Reshaping a nanobody against a Knr4/Smi1-like protein

The target is a bacterial Knr4/Smi1-like domain-containing protein: MVFRKSVVVLARHLCRALCEEIIVKNIEDYIGGKLPSSYKQFLESHNERPQNDVVVLYLIDELIERNKTYETTKYAPGYINIGDDSGGSAFLLKLGENDPPVHVVGHGSMDPKYMELVSDSFIEWLKSGCKYDQ

The starting nanobody, numbered sequentially along its chain, is: DVQLQESGGGSVQAGGSLTLSCTASGLDVNKYWLGWYRQAPGKERELIATIFNDFPPIYKDSVQGRFIITRDNTGDNTKSTVTLQMNRLKPEDTAVYYCNTFDRDRRSDTWGQGTRVTVSS

Computed backbone of the complex, before any changes:
């Protein structure tokens, strides 16, 4: 009885992990680069959302649609838009790095030359509760 | 609360290796971020390697391929030894190295006392 429940729980975790792996690959194919290792871990960890009323981080299944909407591949190639502040600012991570800095830019431009540094590390930013001082 | 005990620092010539050790006790260590930070003279403290649960370790790009973080837990996960193997050391790796745990629920860090590593050219 107990062992059968344990097997079901393990099987559900394996199925979820495989589905997330496929979704991550689809995102990387769309965005044209490898997601940061720290960001992939965040997406797979469940319930690591920031306790912050200002910053909204996108769910894994929203990423392609959100990045299409703001045309990230056109205006900020080599980056992925991971969230926004609901007030016209987008948060970006550079692709291909393990734990890149977090930058912010206005949705109206999405131009890398106007990016401002928010944190030297995505992990450190998560630890801060995604602190963002507009 | 969590107790951290660090060891293994010292001086080495460039190209050499050192191993740092940190024993974490007093909690279920699988539920916390475990990692190593370093602070070079005149620089900010930076995260260089971390382990969370069963996920692959995450390394800062500057140490990727040279440093290896590993974890060995007791069977009940109340004590964990986290090891940082540092290979092909460079003078820019000279720093004080800190073991760290982060409690995700309380959003608070626990820090080791710091272990000096000096790499001479």
């Amino acid at each position: 009885m107990v062992f059968r429940k344990s097997v079901v729980v393990l099987a559900r975790h394996l199925c979820r992990a495989l589905c997330e792996e496929i979704i991550v690959k689809n995102i990387e194919d769309y965005i044209g680069g490898k997601l940061p290792s720290s960001y992939k871990q965040f997406l797979e960890s469940h319930n690591e959302r920031p306790q912050n009323d200002v910053v909204v981080l996108y769910l894994i299944d929203e990423l392609i649609e959100r990045n299409k909407t703001y045309e990230t591949t056109k205006y900020a190639p080599g980056y992925i838009n991971i969230g926004d502040d609901s007030g016209g600012s987008a948060f970006l991570l550079k692709l291909g790095e393990n734990d890149p800095p977090v930058h912010v830019v206005g949705h109206g431009s999405m131009d890398p030359k106007y990016m401002e540094l928010v944190s030297d590390s995505f992990i450190e930013w998560l630890k801060s509760g995604c602190k963002y001082d507009q | 609360d969590v107790q951290l005990q660090e060891s293994g620092g010292g001086s080495v010539q460039a190209g050499g290796s050192l191993t740092l050790s940190c024993t974490a006790s007093g909690l279920d260590v699988n539920k916390y971020w475990l990692g190593w930070y370093r602070q070079a003279p005149g620089k900010e403290r930076e995260l260089i390697a971390t382990i969370f649960n069963d996920f692959p370790p995450i390394y800062k790009d500057s140490v990727q391929g040279r440093f290896i973080i590993t974890r060995d837990n007791t069977g009940d996960n109340t004590k964990s030894t986290v090891t940082l193997q540092m290979n092909r050391l460079k003078p820019e790796d000279t720093a004080v190295y800190y073991c760290n745990t982060f409690d995700r629920d309380r959003r608070s860090d626990t820090w080791g006392q710091g272990t000096r590593v000096t790499v001479s050219s």

All structures and binding effects described here come from computation, not measurement.

Q: What does p.Ile58Gln/p.Phe102Trp/p.Arg107Gln do to the starting nanobody?

A: It is predicted to destabilize the complex greatly. In the starting binder, Ile58 of CDR2 rests against target Ser38, Gln41 and Ile123. In CDR3, Phe102 packs against target Lys127, and Arg107 hydrogen-bonds to the backbone of target Leu126 and Lys127. The variant cannot be placed reliably, and no single change can be blamed. The starting sequence remains the working design.

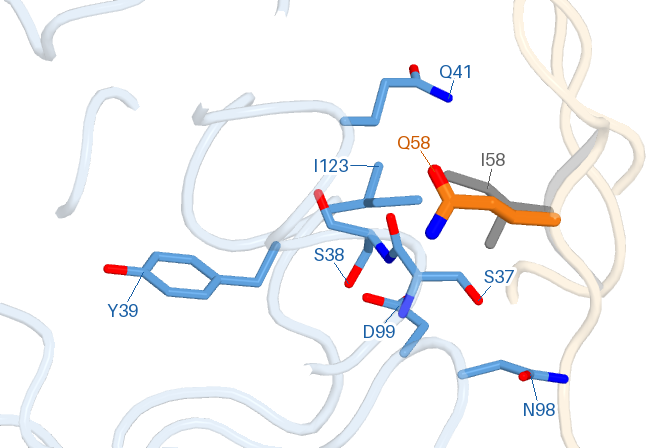
The p.Ile58Gln change is overlaid on the earlier pose, with the old side chain gray, the new one orange and target residues, including Ser38, Gln41 and Ile123, blue. In every panel, a dashed line is a polar contact in that particular model; some don't hold up in repeat predictions, and the text doesn't count them.

Q: How does p.Ile58Val fare?

A: It is predicted to be neutral. Valine, shorter but still branched and nonpolar, keeps isoleucine's partners and adds target Ser37. Binder Trp33 meanwhile trades target Ile123 for Gln41 and Leu126. The working design retains Ile58.

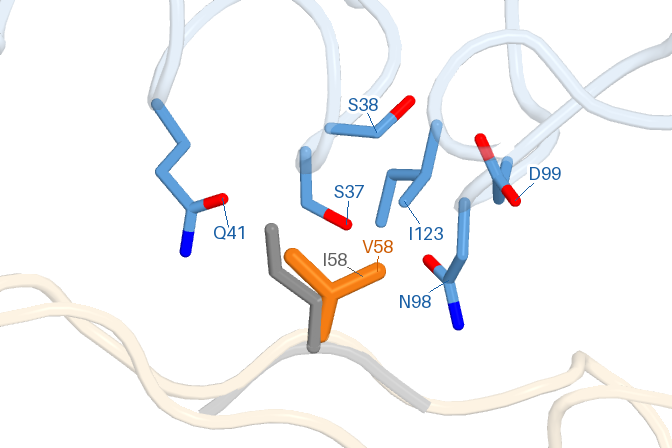
The p.Ile58Val change is shown with target Ser37, Ser38, Gln41 and Ile123.

Q: What follows from p.Leu34Met/p.Phe55Lys/p.Asp109Glu?

A: This variant is predicted to bind better and becomes the working design. In CDR2, Phe55 lies against target Gln41 and Ser45, whereas Lys55 keeps Gln41 and forms a salt bridge with target Glu44. In CDR3, Asp109 only grazes target Lys127, while the longer Glu109 forms a salt bridge with it, despite approaching the like charge of target Glu124. Position 34 in CDR1 has no persistent contact either way. The new charge pairs plausibly help, but the three contributions cannot be separated.

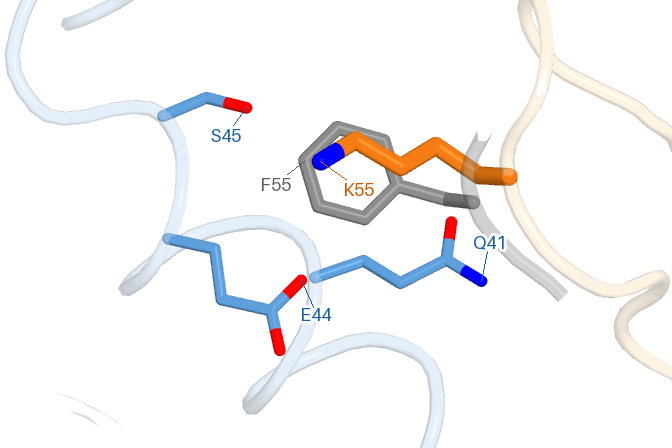
The p.Phe55Lys change is shown with target Gln41, Glu44 and Ser45.

Q: What is the effect of p.Phe102Arg?

A: It is strongly disfavored by the calculation and is discarded. The phenyl ring lies against target Lys127, and with arginine no dependable binding arrangement emerges. A positive side chain is probably a poor substitute for a nonpolar ring beside a lysine.

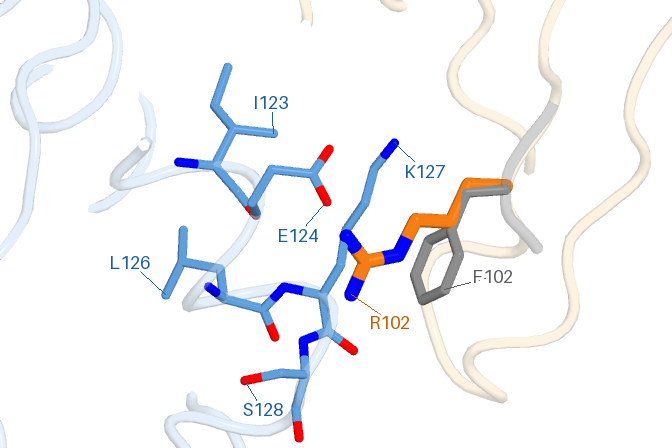
The p.Phe102Arg change is overlaid on the earlier pose near target Ile123, Glu124, Leu126, Lys127 and Ser128.

Q: What happens with p.Trp33Val in CDR1?

A: Predicted binding is about the same, and the working design keeps Trp33. Tryptophan touches target Lys127, while valine makes no lasting contact. Binder Glu109 gains packing against that lysine, which may offset the loss.

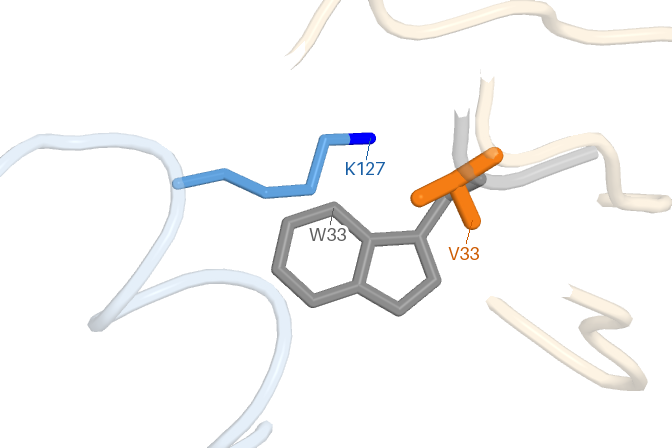
The p.Trp33Val change is shown with target Lys127.

Q: How does the complex respond to p.Phe102Gly?

A: The change is computed to be highly unfavorable and is dropped. Glycine removes the ring that covers target Lys127, and the model finds no convincing pose. Since no charge is added, repulsion alone cannot explain this position's sensitivity. The ring's packing itself seems to matter.

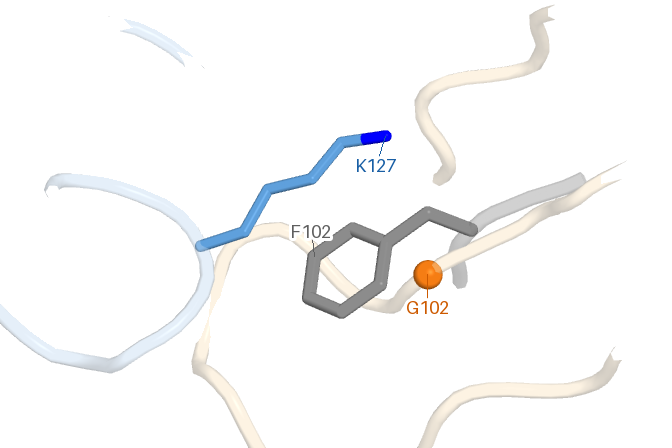
The p.Phe102Gly change is shown with target Lys127.

Q: What does p.Arg104Ile do in CDR3?

A: Its predicted effect is neutral, so Arg104 stays. Arginine packs against target Glu48 and forms a salt bridge with it, whereas isoleucine meets target His46 and Leu126 in a shifted pose. Binder Phe52 gains contact with target Ser45, and binder Ile58 loses target Ile123, among other rearrangements. The gains and losses apparently balance.

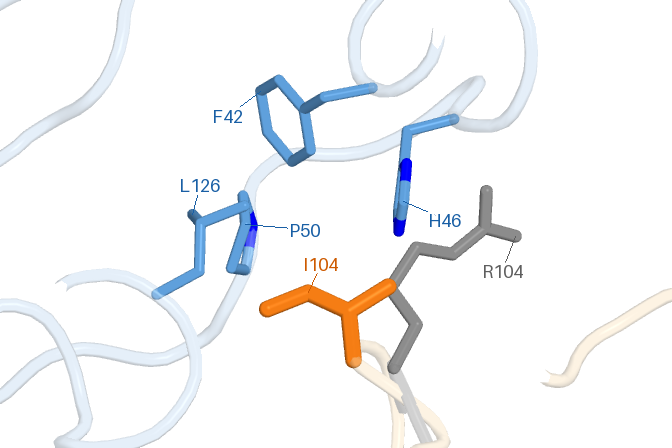
The p.Arg104Ile change is shown with the old binder overlaid on the new pose, near target Phe42, His46, Pro50 and Leu126.

Q: How does p.Phe52Tyr/p.Ile58Ser/p.Phe102Tyr compare with the working design?

A: It is predicted to bind far worse and is set aside. Beforehand, Phe52 in CDR2 just brushes target Glu48, Ile58 nestles among target Ser37, Ser38, Gln41, Asn98 and Ile123, and Phe102 meets target Lys127. Each change puts a hydroxyl at a nonpolar position, but the variant has no trustworthy pose and the effects are entangled.

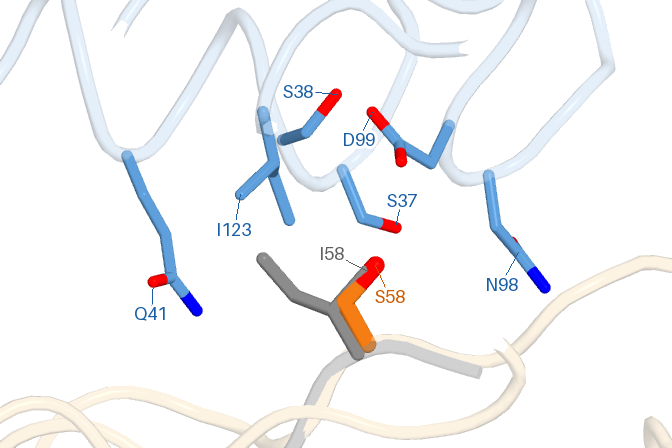
The p.Ile58Ser change is overlaid on the earlier pose near target Ser37, Ser38, Gln41, Asn98 and Ile123.

Q: What comes of p.Phe102Asn?

A: It is predicted to be severely deleterious, and Phe102 is retained. The contact with target Lys127 gives way to an uncertain pose. A small polar amide presumably cannot supply the broad surface that a ring offers the lysine's hydrocarbon chain.

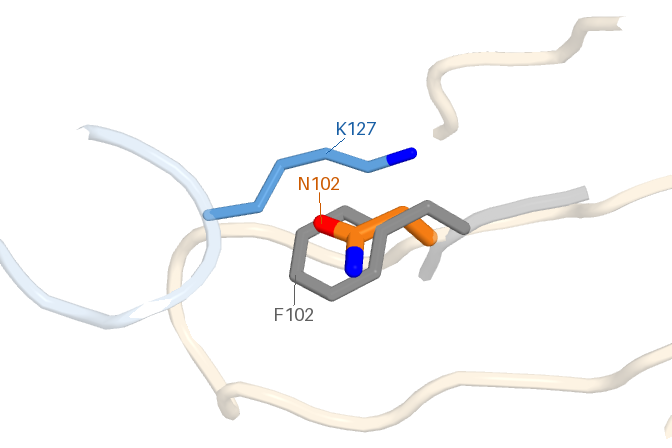
The p.Phe102Asn change is shown with target Lys127.

Q: What is the result of p.Ile58Phe?

A: The calculation heavily disfavors it, so Ile58 stays. Isoleucine fits among target Ser37, Ser38, Gln41, Asn98 and Ile123, but the phenylalanine variant has no well-defined placement. Given that valine is tolerated, the site appears to need compact shape as well as nonpolar character.

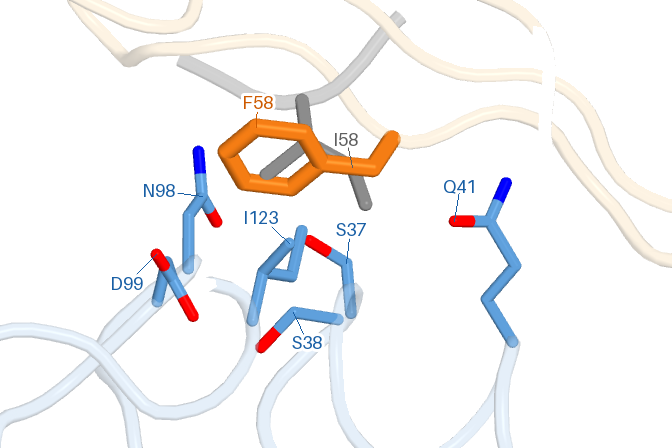
The p.Ile58Phe change is shown with target Ser37, Ser38, Gln41, Asn98 and Ile123.

Q: How does p.Lys55Gly affect the complex?

A: It is predicted to destabilize it and is not kept. Glycine loses both the packing against target Gln41 and the salt bridge to target Glu44. This suggests that lysine contributes in this design, although glycine's added flexibility could also cost something.

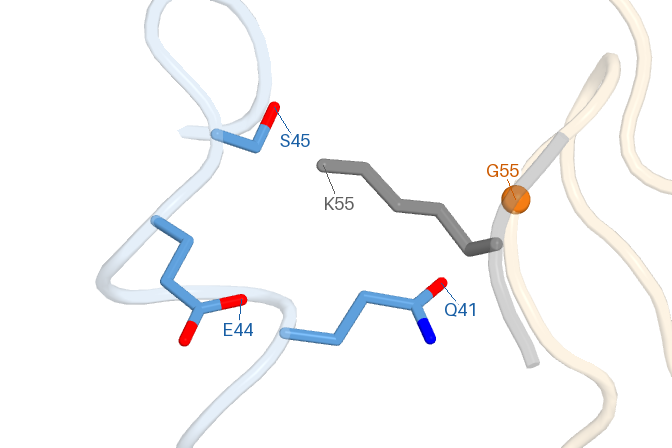
The p.Lys55Gly change is shown with target Gln41, Glu44 and Ser45.

Q: What about p.Asn100Trp in CDR3?

A: It is computed to be unfavorable, and Asn100 remains. Asparagine hydrogen-bonds to target Lys127, whereas tryptophan only packs against it. Binder Glu109 also gains packing there, but the extra surface apparently does not repay the loss of a polar partner for the lysine.

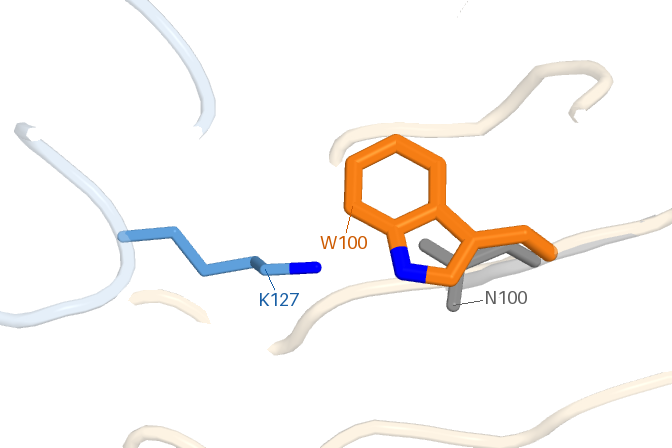
The p.Asn100Trp change is shown with target Lys127.

Q: How does p.Asn53Gly in CDR2 fare?

A: It is predicted to stabilize the complex and joins the working design. Neither residue touches the target consistently, and binder Glu109 even loses its salt bridge to target Lys127, so the contacts do not explain the gain. Glycine might let the loop adopt a less strained shape.

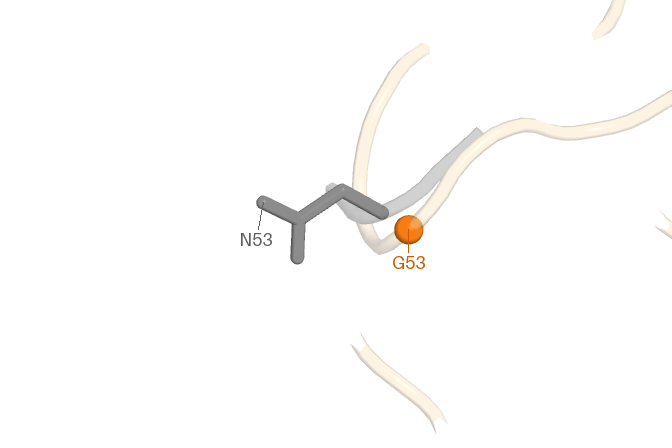
The p.Asn53Gly change is shown with no target residue close enough to draw.

Q: What is the effect of p.Tyr32Asn in CDR1?

A: It is predicted to be beneficial and is carried forward. Position 32 makes no regular contact with the target before or after. Any effect is presumably indirect, as the contacts offer no explanation.

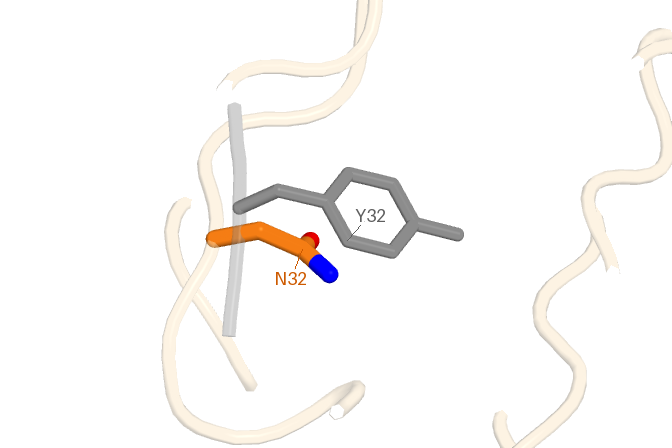
The p.Tyr32Asn change is shown without target residues, since none lies nearby.

Q: What happens with p.Phe102Tyr alone?

A: The variant is predicted to bind much worse and is rejected. Tyrosine preserves the packing against target Lys127 and adds a hydrogen bond to its backbone, but binder Arg107 loses its own bond to that backbone. The hydroxyl may compete with the arginine, so a new hydrogen bond need not be a net gain.

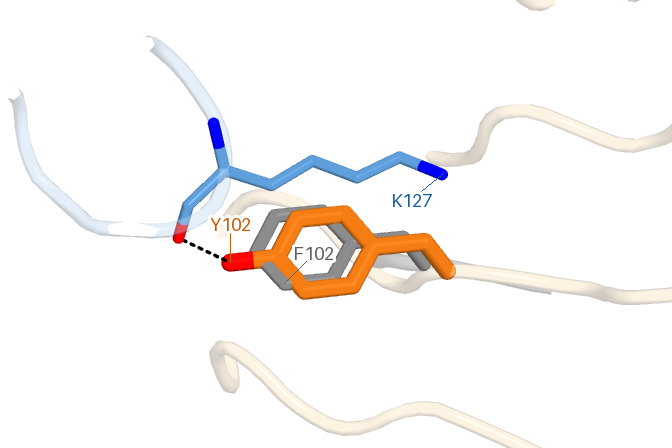
The p.Phe102Tyr change is shown with target Lys127.

Q: What does p.Ile58Tyr do?

A: It is computed to be very unfavorable, leaving the working design unchanged. Tyrosine keeps target Ile123 but exchanges target Ser37, Ser38 and Gln41 for Asn98 and Asp99. Binder Trp33 switches partners, and binder Lys60 loses its hydrogen bond to the backbone of target Asp120. As with phenylalanine, the ring seems too bulky for the site.

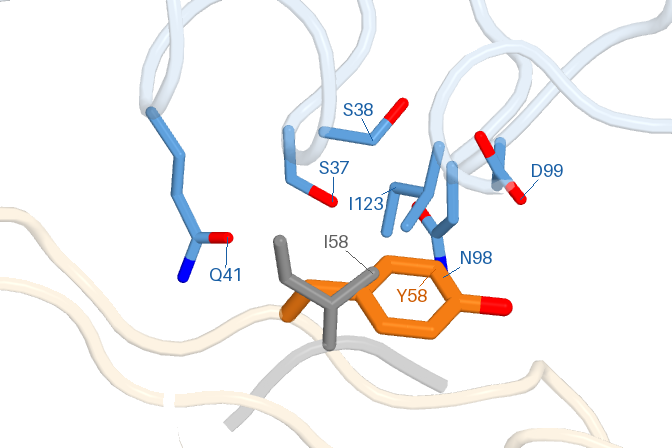
The p.Ile58Tyr change is shown with target Ser37, Ser38, Gln41, Asn98, Asp99 and Ile123.

Q: What follows from p.Pro56Ala in CDR2?

A: It is predicted to be neutral, and Pro56 stays. Both residues make a backbone hydrogen bond to target Gln41, which probably explains why the side chain swap matters little.

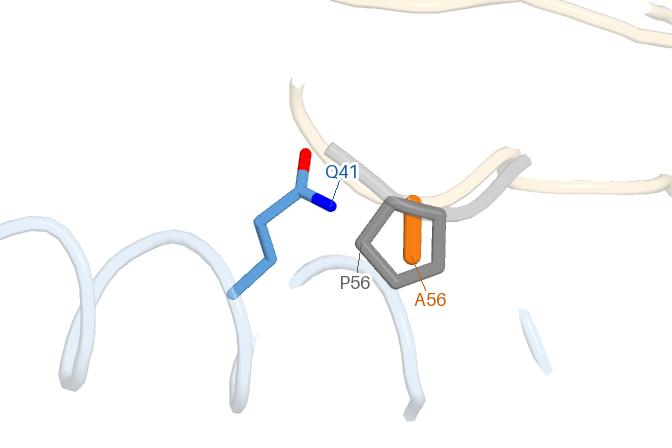
The p.Pro56Ala change is shown with target Gln41.

The best design overall carries p.Tyr32Asn/p.Leu34Met/p.Asn53Gly/p.Phe55Lys/p.Asp109Glu. It is predicted to bind far better than the start, with moderate confidence in the modelled interface. Its sequence is: DVQLQESGGGSVQAGGSLTLSCTASGLDVNKNWMGWYRQAPGKERELIATIFGDKPPIYKDSVQGRFIITRDNTGDNTKSTVTLQMNRLKPEDTAVYYCNTFDRDRRSETWGQGTRVTVSS

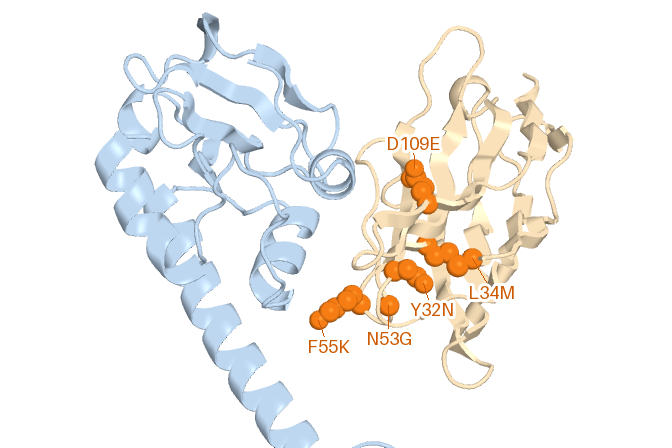
The whole final complex is shown with the target pale blue, the binder pale orange and side chains that differ from the start as orange spheres.

For this target, the predictions most clearly favor phenylalanine at binder position 102, against target Lys127, and a compact branched side chain, isoleucine or valine, at 58, against target Ser37, Ser38, Gln41 and Ile123. Around them, binder Tyr37 hydrogen-bonds to target Glu124 and Lys127, Leu47 rests on target Ile123, Arg107 bonds to the backbone of target Lys127, and Tyr59, Asp61 and Gln64 bond to target Asn98. None of these supporting residues is tested alone.

The calculations also prefer lysine to glycine at binder position 55 and asparagine to tryptophan at 100, although neither residue keeps a steady contact in the final model. They favor Asn32 and Gly53 away from direct contact and tolerate the changes tried at 33, 56 and 104. What they advise against most is an aromatic ring at 58 and replacing Phe102, even with a residue as similar as tyrosine.